# Tuning a minibinder against the Streptococcus Msm operon regulatory protein

How do you grip a protein surface where greasy and charged groups lie side by side? That is the problem at this site on the Msm operon regulatory protein from Streptococcus. Its strands and loops mix phenylalanine, leucine, isoleucine and proline with lysines, a histidine and an aspartate. Covering nonpolar groups is generally favorable, but stripping water from polar ones has a cost.

The target sequence is: MLVFSEYQTGTIDLALSFYGYEECTPNYSFGPAIRDTYVLHYISKGQGKFHYKGKIVDLKEGDFFLLKPEELTFYQADSKEPWAYYWLGITGGKSPDYFALSQISDQSYLIQSETCHTQTTAKLISDIVRFAQITKSSELAQLHIMGQLHELMFHLGTIAPNQKKRIFHQPTNSILNAND

The 94-residue starting minibinder is: MKAKITIVNKETKLLIVEYTDEDGEEYGLEFAYDAETNTAKLLASAPYAKAVMQALKDLGGDIEAGKEFEVPADDKEPIENYEDLEPIDLTEAN

Predicted structure:
Amino acid sequence: MLVFSEYQTGTIDLALSFYGYEECTPNYSFGPAIRDTYVLHYISKGQGKFHYKGKIVDLKEGDFFLLKPEELTFYQADSKEPWAYYWLGITGGKSPDYFALSQISDQSYLIQSETCHTQTTAKLISDIVRFAQITKSSELAQLHIMGQLHELMFHLGTIAPNQKKRIFHQPTNSILNAND
Amino acid sequence: MKAKITIVNKETKLLIVEYTDEDGEEYGLEFAYDAETNTAKLLASAPYAKAVMQALKDLGGDIEAGKEFEVPADDKEPIENYEDLEPIDLTEAN
């Protein structure tokens, strides 16, 4: 009898490293700086400018921007309507692969539009921050957050899919095809 | 095309020039700024970087936030190997 056994223990696919929320003062800026983790931002109100690879993008309430490891970024709150944002520091061995399912991995931001509906994803980000803030860290709390992070990656890929990714082929069930 | 110095910060050692091309795309060049020597070291490349850097060097002397200047929009290519560039000297107006 052949018995399949797995001797390798699992790795952490996704983990929350840090989180926060800030209502920025006018012209508050961060960077230019390089980070060693992914930091996903959700802008909950106001507006500002995001500098990435020499481009400047105006972002506002409803939009996302992503700081990627080893990439230089700078961002600044507006002088009159400074943004407030949530952020999640995300790590884990699958984080590059899962972010890559979304356009956000290539362009480092998502703008809310008729074709990119960010509200459900934004709510999940704020829910993670609130849960982490009010809940004592424990194995069960960490398990819950890990589940929320996987749902977050699914939503990012759904609202802004990376068109370069291929869909996995489904195996054909030959038993069900007997009469052809 | 029109460029503007948007940040000059001696404490954080930061100088940023923002500009918009004819298609309305906004760009920024970011420099490590040394106020003692009045020099700027490019931190990352961007489209039109050569033209913007030359125009900033020609402007010289009056480096302050809000300053606007013109840049020829003749070469959109970014600077390769920008890490090897020497800081530009901003002490001379031209």
């Amino acid at each position: 009898m052949l018995v399949f056994s797995e001797y390798q223990t699992g790795t952490i696919d996704l983990a929350l490293s840090f989180y926060g929320y800030e209502e920025c003062t006018p012209n508050y800026s961060f960077g230019p700086a390089i980070r060693d983790t992914y930091v996903l931002h959700y802008i909950s109100k106001g507006q500002g400018k995001f500098h990435y690879k020499g481009k400047i993008v105006d972002l506002k309430e409803g939009d996302f921007f992503l700081l990627k490891p080893e990439e230089l970024t700078f961002y600044q709150a507006d002088s009159k309507e400074p943004w407030a944002y949530y952020w999640l520091g995300i790590t884990g061995g699958k984080s590059p692969d899962y972010f890559a399912l979304s356009q956000i991995s290539d362009q480092s931001y998502l703008i809310q539009s008729e074709t990119c509906h960010t509200q459900t994803t934004a709510k999940l980000i704020s829910d993670i921050v609130r849960f982490a803030q009010i809940t004592k860290s424990s194995e069960l709390a960490q398990l819950h957050i890990m589940g929320q992070l996987h749902e977050l990656m699914f939503h990012l890929g759904t609202i802004a899919p990376n068109q370069k990714k291929r869909i996995f082929h489904q195996p054909t069930n030959s038993i069900l095809n007997a009469n052809d | 095309m029109k460029a503007k110095i948007t940040i000059v910060n001696k404490e954080t050692k930061l100088l940023i020039v923002e500009y918009t091309d004819e298609d309305g795309e906004e760009y920024g060049l970011e420099f490590a700024y040394d106020a003692e020597t009045n020099t700027a070291k490019l931190l990352a490349s961007a489209p039109y970087a050569k033209a913007v850097m030359q125009a900033l060097k020609d402007l010289g002397g009056d480096i302050e936030a809000g300053k606007e200047f013109e840049v020829p929009a003749d070469d959109k290519e970014p600077i390769e190997n920008y890490e090897d560039l020497e800081p530009i000297d901003l002490t001379e107006a031209n």

Every structure here is computed, and each change in binding reflects how a prediction model rates that variant's interface, not a measurement. Each step mutates the best design so far and is compared with it. At first that is the starting design, which has no reliably predicted position on the target.

## Step 1: G28→S

G28→S, in the binder's third strand, reduces predicted binding. Serine adds a small polar side chain and restricts the backbone, but neither version docks with confidence, so contacts cannot explain the loss. Glycine stays.

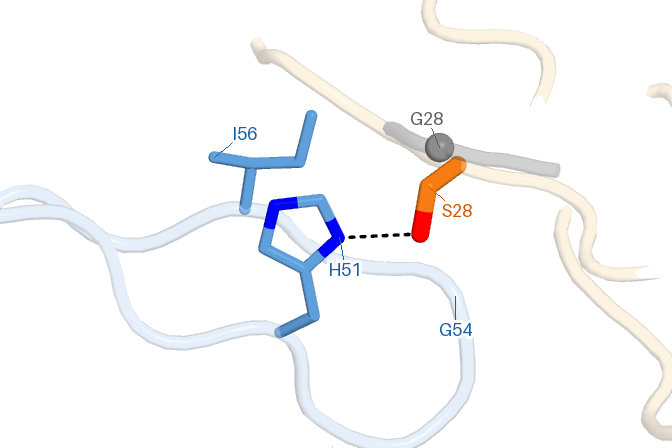
G28→S is shown with the old residue in gray, the new side chain in orange and target H51, G54 and I56 in blue. Throughout, dashed lines are the polar contacts of just the one model drawn; the description keeps to bonds found in a majority of the models.

## Step 2: I16→F

With I16→F in the binder's second strand, predicted binding is reduced. The position remains hydrophobic, trading a branched side chain for a larger, flat ring. The binder's placement is still uncertain, and isoleucine is retained.

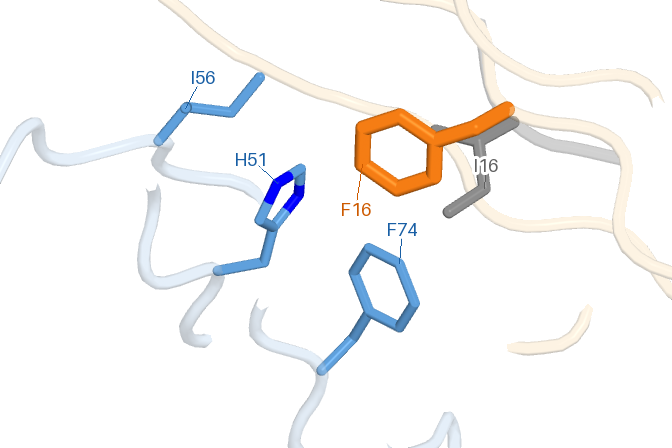
I16→F is shown with target H51, I56 and F74.

## Step 3: G28→H

G28→H lowers predicted binding. An imidazole ring on the third strand brings no dependable pose, so there are no contacts to interpret. Both replacements for this glycine rank below it.

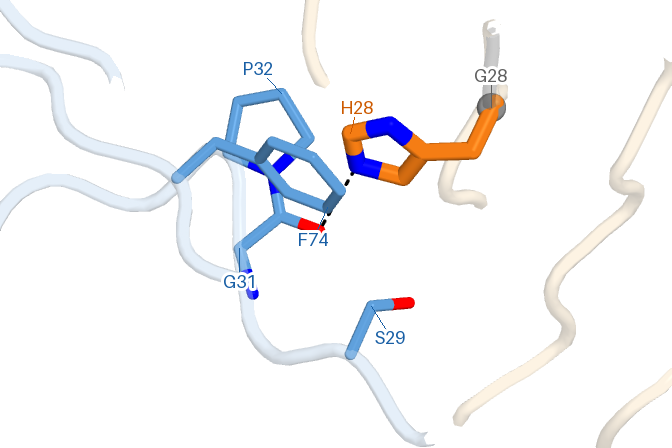
G28→H is shown with target S29, G31, P32 and F74, with the old binder overlaid on the new pose.

## Step 4: E18→W and E30→W

Together, E18→W and E30→W reduce predicted binding. The binder's second and third strands each lose a negative charge and gain a bulky aromatic group, yet the complex remains poorly defined. Neither mutation can be blamed alone, and both are dropped.

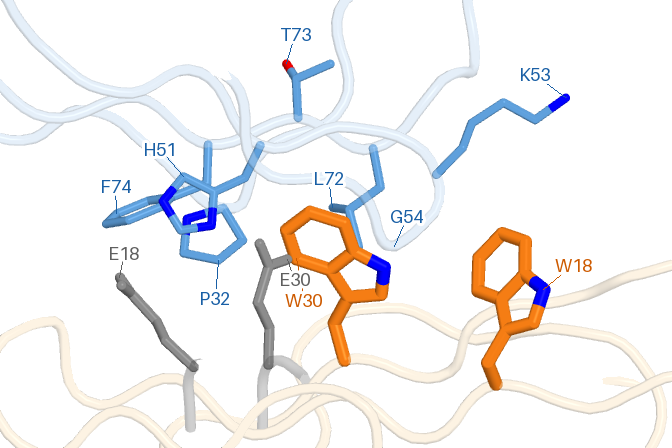
E18→W and E30→W are shown with target P32, H51, K53, G54, L72, T73 and F74.

## Step 5: E26→Y

After E26→Y in the third strand, predicted binding falls. This exchange of an acid for an aromatic ring also leaves the docking unresolved, so the cause is unclear. The starting design remains the best design so far.

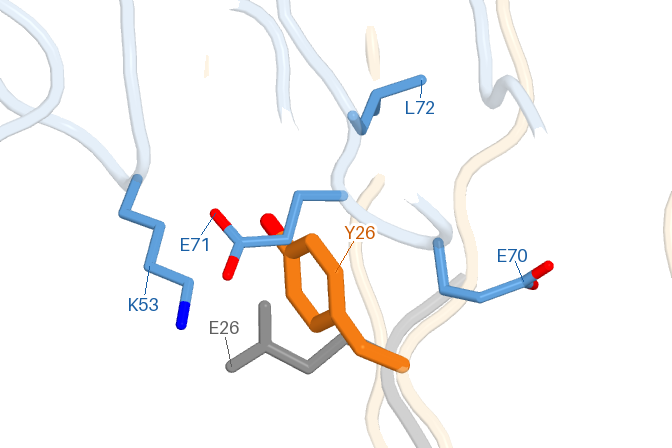
E26→Y is shown with target K53, E70, E71 and L72, with the old binder overlaid on the new pose.

## Step 6: A44→Q

A44→Q, in a binder loop, improves predicted binding. The alanine version cannot be placed reliably, whereas this one has a defined pose with Q44 resting against target K53. Glutamine's longer reach and polar tip plausibly suit a lysine, which has a hydrocarbon stem and a charged end. The mutation is carried forward.

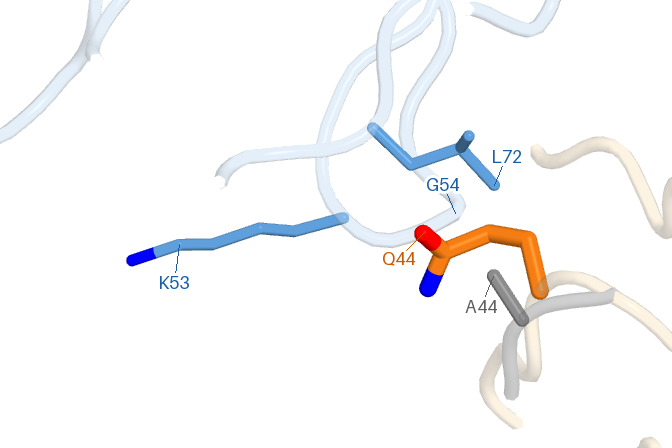
A44→Q is shown with target K53, G54 and L72.

## Step 7: T12→R

With T12→R, in another binder loop, predicted binding is greatly improved. Threonine makes no consistent contact with the target, while arginine hydrogen bonds to target S29 and the backbone of target G31. A long side chain ending in several donors seems to reach acceptors that threonine cannot.

Elsewhere, binder E18 gains a salt bridge to target K49, and binder L14 loses contact with target F74, so the benefit may not be entirely local. R12 joins Q44 in the best design so far.

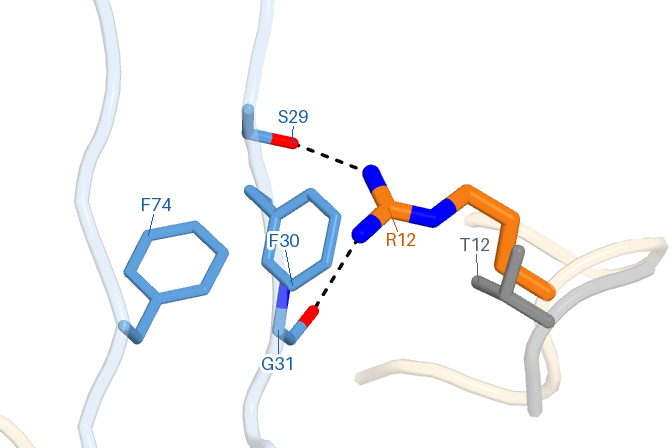
T12→R is shown with target S29, F30, G31 and F74.

## Step 8: E26→Q

E26→Q improves predicted binding. Both residues lie against target I56 and share a main-chain hydrogen bond with it. Glutamate, however, puts its negative charge near target D58, whereas glutamine hydrogen bonds to that aspartate. The amide is nearly the same size as the acid, so the likely explanation is that a repulsion becomes an attraction with the packing intact. Q26 is kept.

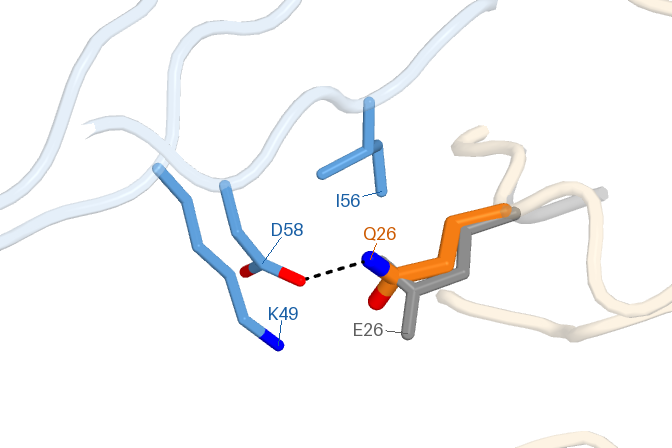
E26→Q is shown with target K49, I56 and D58.

## Step 9: I16→D

I16→D leaves predicted binding reduced. Isoleucine sits against the ring of target F74, but aspartate only grazes target F74 and H51. A short, charged side chain is probably a poor cover for an aromatic surface. Binder L14 and E30 pick up contacts with target F74, as does binder L43 with target P32, without making up the difference. I16 stays.

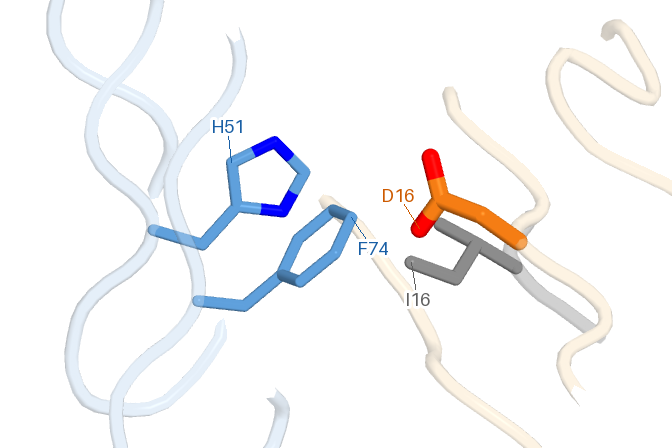
I16→D is shown with target H51 and F74.

## Step 10: Q44→Y

Q44→Y sharply reduces predicted binding. Tyrosine leans on target K53 just as glutamine does, and binder L43 gains a contact with target P32, so the contacts do not explain the drop. This binder loop may accommodate a large, rigid ring poorly. The mutation is discarded.

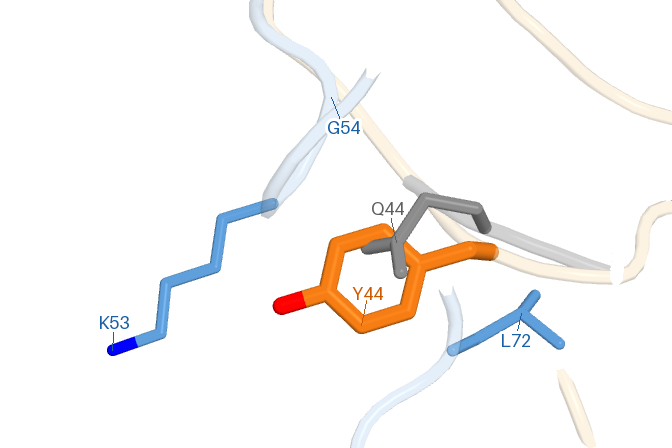
Q44→Y is shown with target K53, G54 and L72.

## Step 11: L14→M and Q26→Y

When L14→M is combined with Q26→Y, predicted binding is greatly reduced. Methionine, on the second strand, preserves leucine's contact with target P32 and adds target F74. Tyrosine retains the packing and main-chain bond with target I56 and reaches target K49, but gives up the hydrogen bond to target D58. That missing bond is a reasonable suspect, although the pair does not isolate it. Neither mutation is kept.

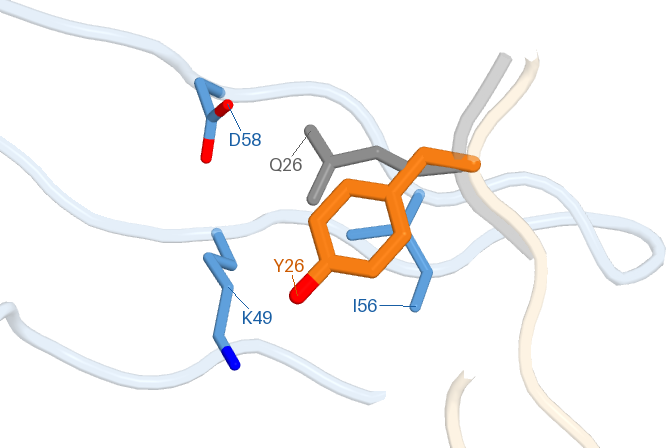
Q26→Y is shown with target K49, I56 and D58.

## Step 12: Y27→H

Y27→H, in the third strand, causes a large reduction in predicted binding. Tyrosine lies against target K55, whereas histidine loses that contact and only brushes target G54 and I56. The broader, more hydrophobic tyrosine ring probably makes a better resting surface for the lysine. Y27 remains.

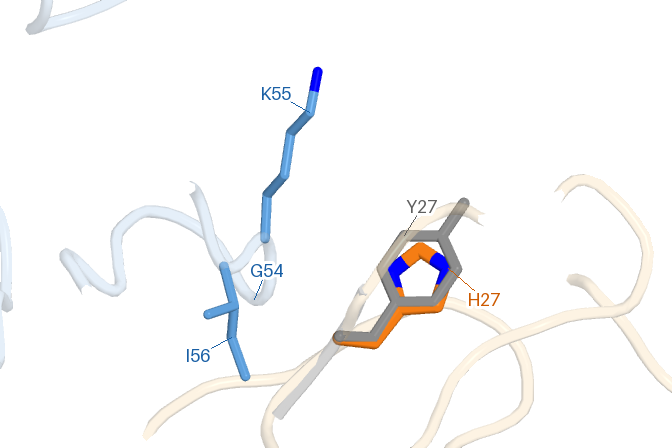
Y27→H is shown with target G54, K55 and I56.

## Step 13: L14→E and E18→I

With L14→E and E18→I, predicted binding drops steeply. Beforehand, binder L14 contacts target P32, and binder E18 lies against target H51 and I56. Afterward, the binder cannot be placed with confidence. Net charge is the same, which suggests that the location of charged and nonpolar groups along the second strand matters. The two effects cannot be separated, and both mutations are set aside.

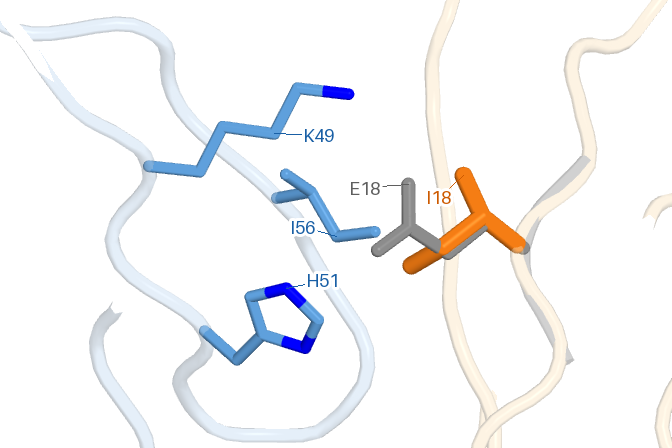
E18→I is shown with target K49, H51 and I56, with the variant overlaid on the earlier design's pose.

## Step 14: L43→R

L43→R reduces predicted binding. At this binder loop position, leucine and arginine alike make only glancing contact with target P32 and L72. The visible difference is indirect: binder E30 loses its hydrogen bond to target H51. The new charge may disturb nearby polar interactions, and leucine is retained.

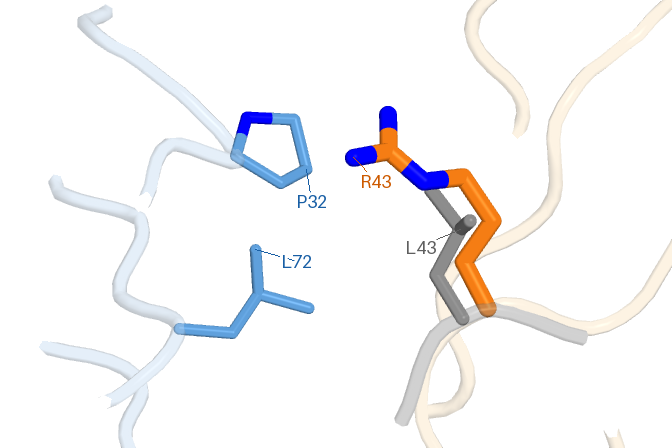
L43→R is shown with target P32 and L72.

## Step 15: E18→K and Q26→E

The pair E18→K and Q26→E strongly reduces predicted binding. In the best design so far, binder E18 contacts target H51 and I56, and binder Q26 bonds to target I56 and D58. The variant has no trustworthy pose. In the old arrangement, glutamate would again approach target D58, and lysine could end up near target K49. Either repulsion might contribute, and neither mutation goes forward.

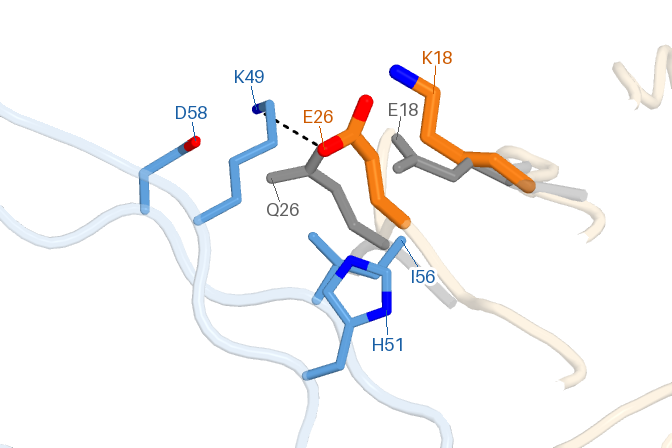
E18→K and Q26→E are shown with target K49, H51, I56 and D58.

## Step 16: Y27→I and L43→M

After Y27→I and L43→M, predicted binding is much reduced. A defined complex, with binder Y27 against target K55 and binder L43 skimming target P32 and L72, gives way to an uncertain one. Step 12 makes the loss of tyrosine a likely cause, but step 14 shows that position 43 is sensitive too. Both mutations are rejected.

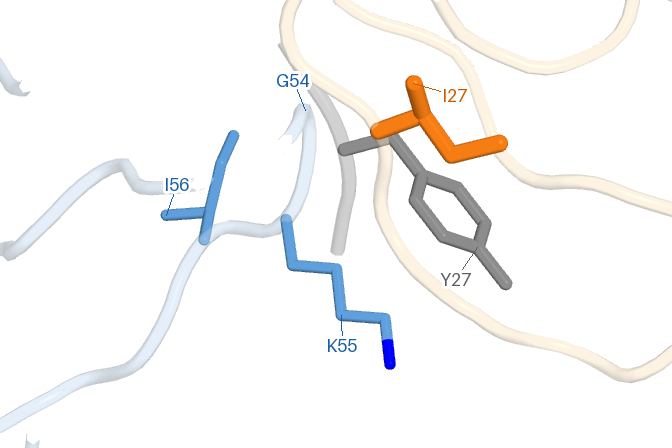
Y27→I is shown with target G54, K55 and I56.

## Step 17: Q26→I

Q26→I greatly reduces predicted binding. Isoleucine keeps the packing and main-chain bond with target I56 but has no side-chain donor for target D58. Nearby contacts also shift: binder L14 gains target F74, and binder I16 replaces binder E18 against target H51. Alongside steps 8 and 11, this suggests that glutamine's value lies in its hydrogen bonding as well as its neutrality. Q26 stays.

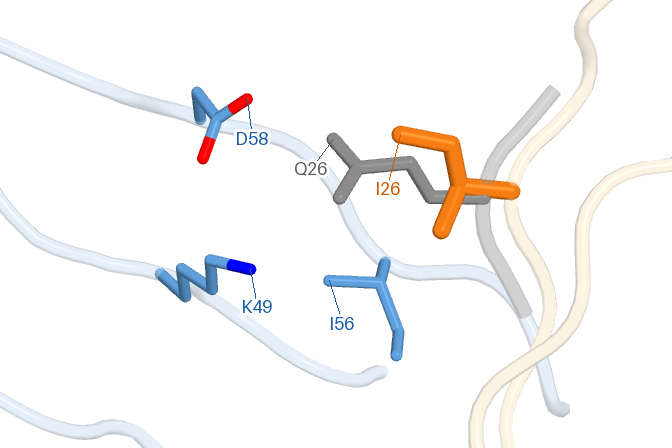
Q26→I is shown with target K49, I56 and D58.

## Step 18: E30→M and Q44→N

With E30→M and Q44→N together, predicted binding is improved. Binder E30 contacts target P32 and hydrogen bonds to target H51. Methionine gives up that bond and settles against target P32, L72 and F74, while binder L14 also gains target F74. In the binder loop, the shorter asparagine loses glutamine's contact with target K53 and only just reaches target G54.

A flexible, nonpolar side chain covering a hydrophobic patch is an appealing explanation, but neither mutation is tested alone, so the credit belongs to the pair. Both are kept.

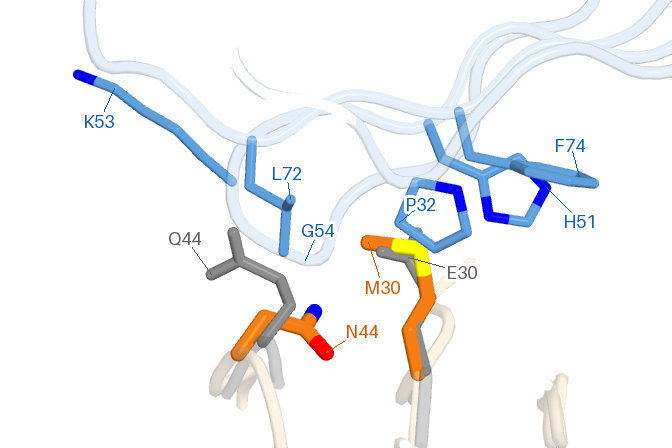
E30→M and Q44→N are shown with target P32, H51, K53, G54, L72 and F74.

## The resulting design

The best design overall comes from step 18 and differs from the start by T12→R, E26→Q, E30→M and A44→N. Its predicted binding is greatly improved over the starting design, and its interface is modelled with confidence.

Its sequence is: MKAKITIVNKERKLLIVEYTDEDGEQYGLMFAYDAETNTAKLLNSAPYAKAVMQALKDLGGDIEAGKEFEVPADDKEPIENYEDLEPIDLTEAN

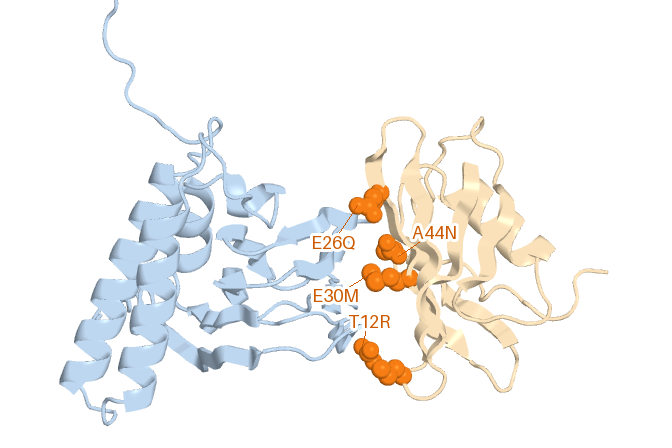
The whole final complex is shown with the target in pale blue, the binder in pale orange and the side chains that differ from the start as orange spheres.

## What this target wants from a binder

The predictions favor a binder strand that pairs with the target's backbone, here through binder Q26 with target I56 and binder G28 with target G54. Position 26 does best with a neutral amide, which in the final model hydrogen bonds to target K49 and D58. Tyrosine is preferred at binder position 27, against target K55. Glycine is preferred at 28, although its alternatives are tested only in designs with uncertain poses.

The models also favor nonpolar cover for target P32, L72 and F74, supplied by binder L14, I16, M30 and the unmutated I7. Around that patch, a long hydrogen bond donor at binder position 12 reaches target S29 and G31, binder E18 lies against target H51 and I56, and binder A46 meets target G54. The better-ranked designs carry an amide at binder position 44, though its contact with target K53 appears dispensable.

On the binder, the predictions argue against acidic or hydrophobic residues at 26, aspartate or phenylalanine at 16, histidine at 27, arginine at 43 and tyrosine at 44. Glutamate at 14 and lysine or isoleucine at 18 also look unfavorable, on evidence from paired mutations only. Several lower-ranked variants gain contacts, so what the predictions favor is a side chain whose size, charge and hydrogen bonding suit the target groups it faces.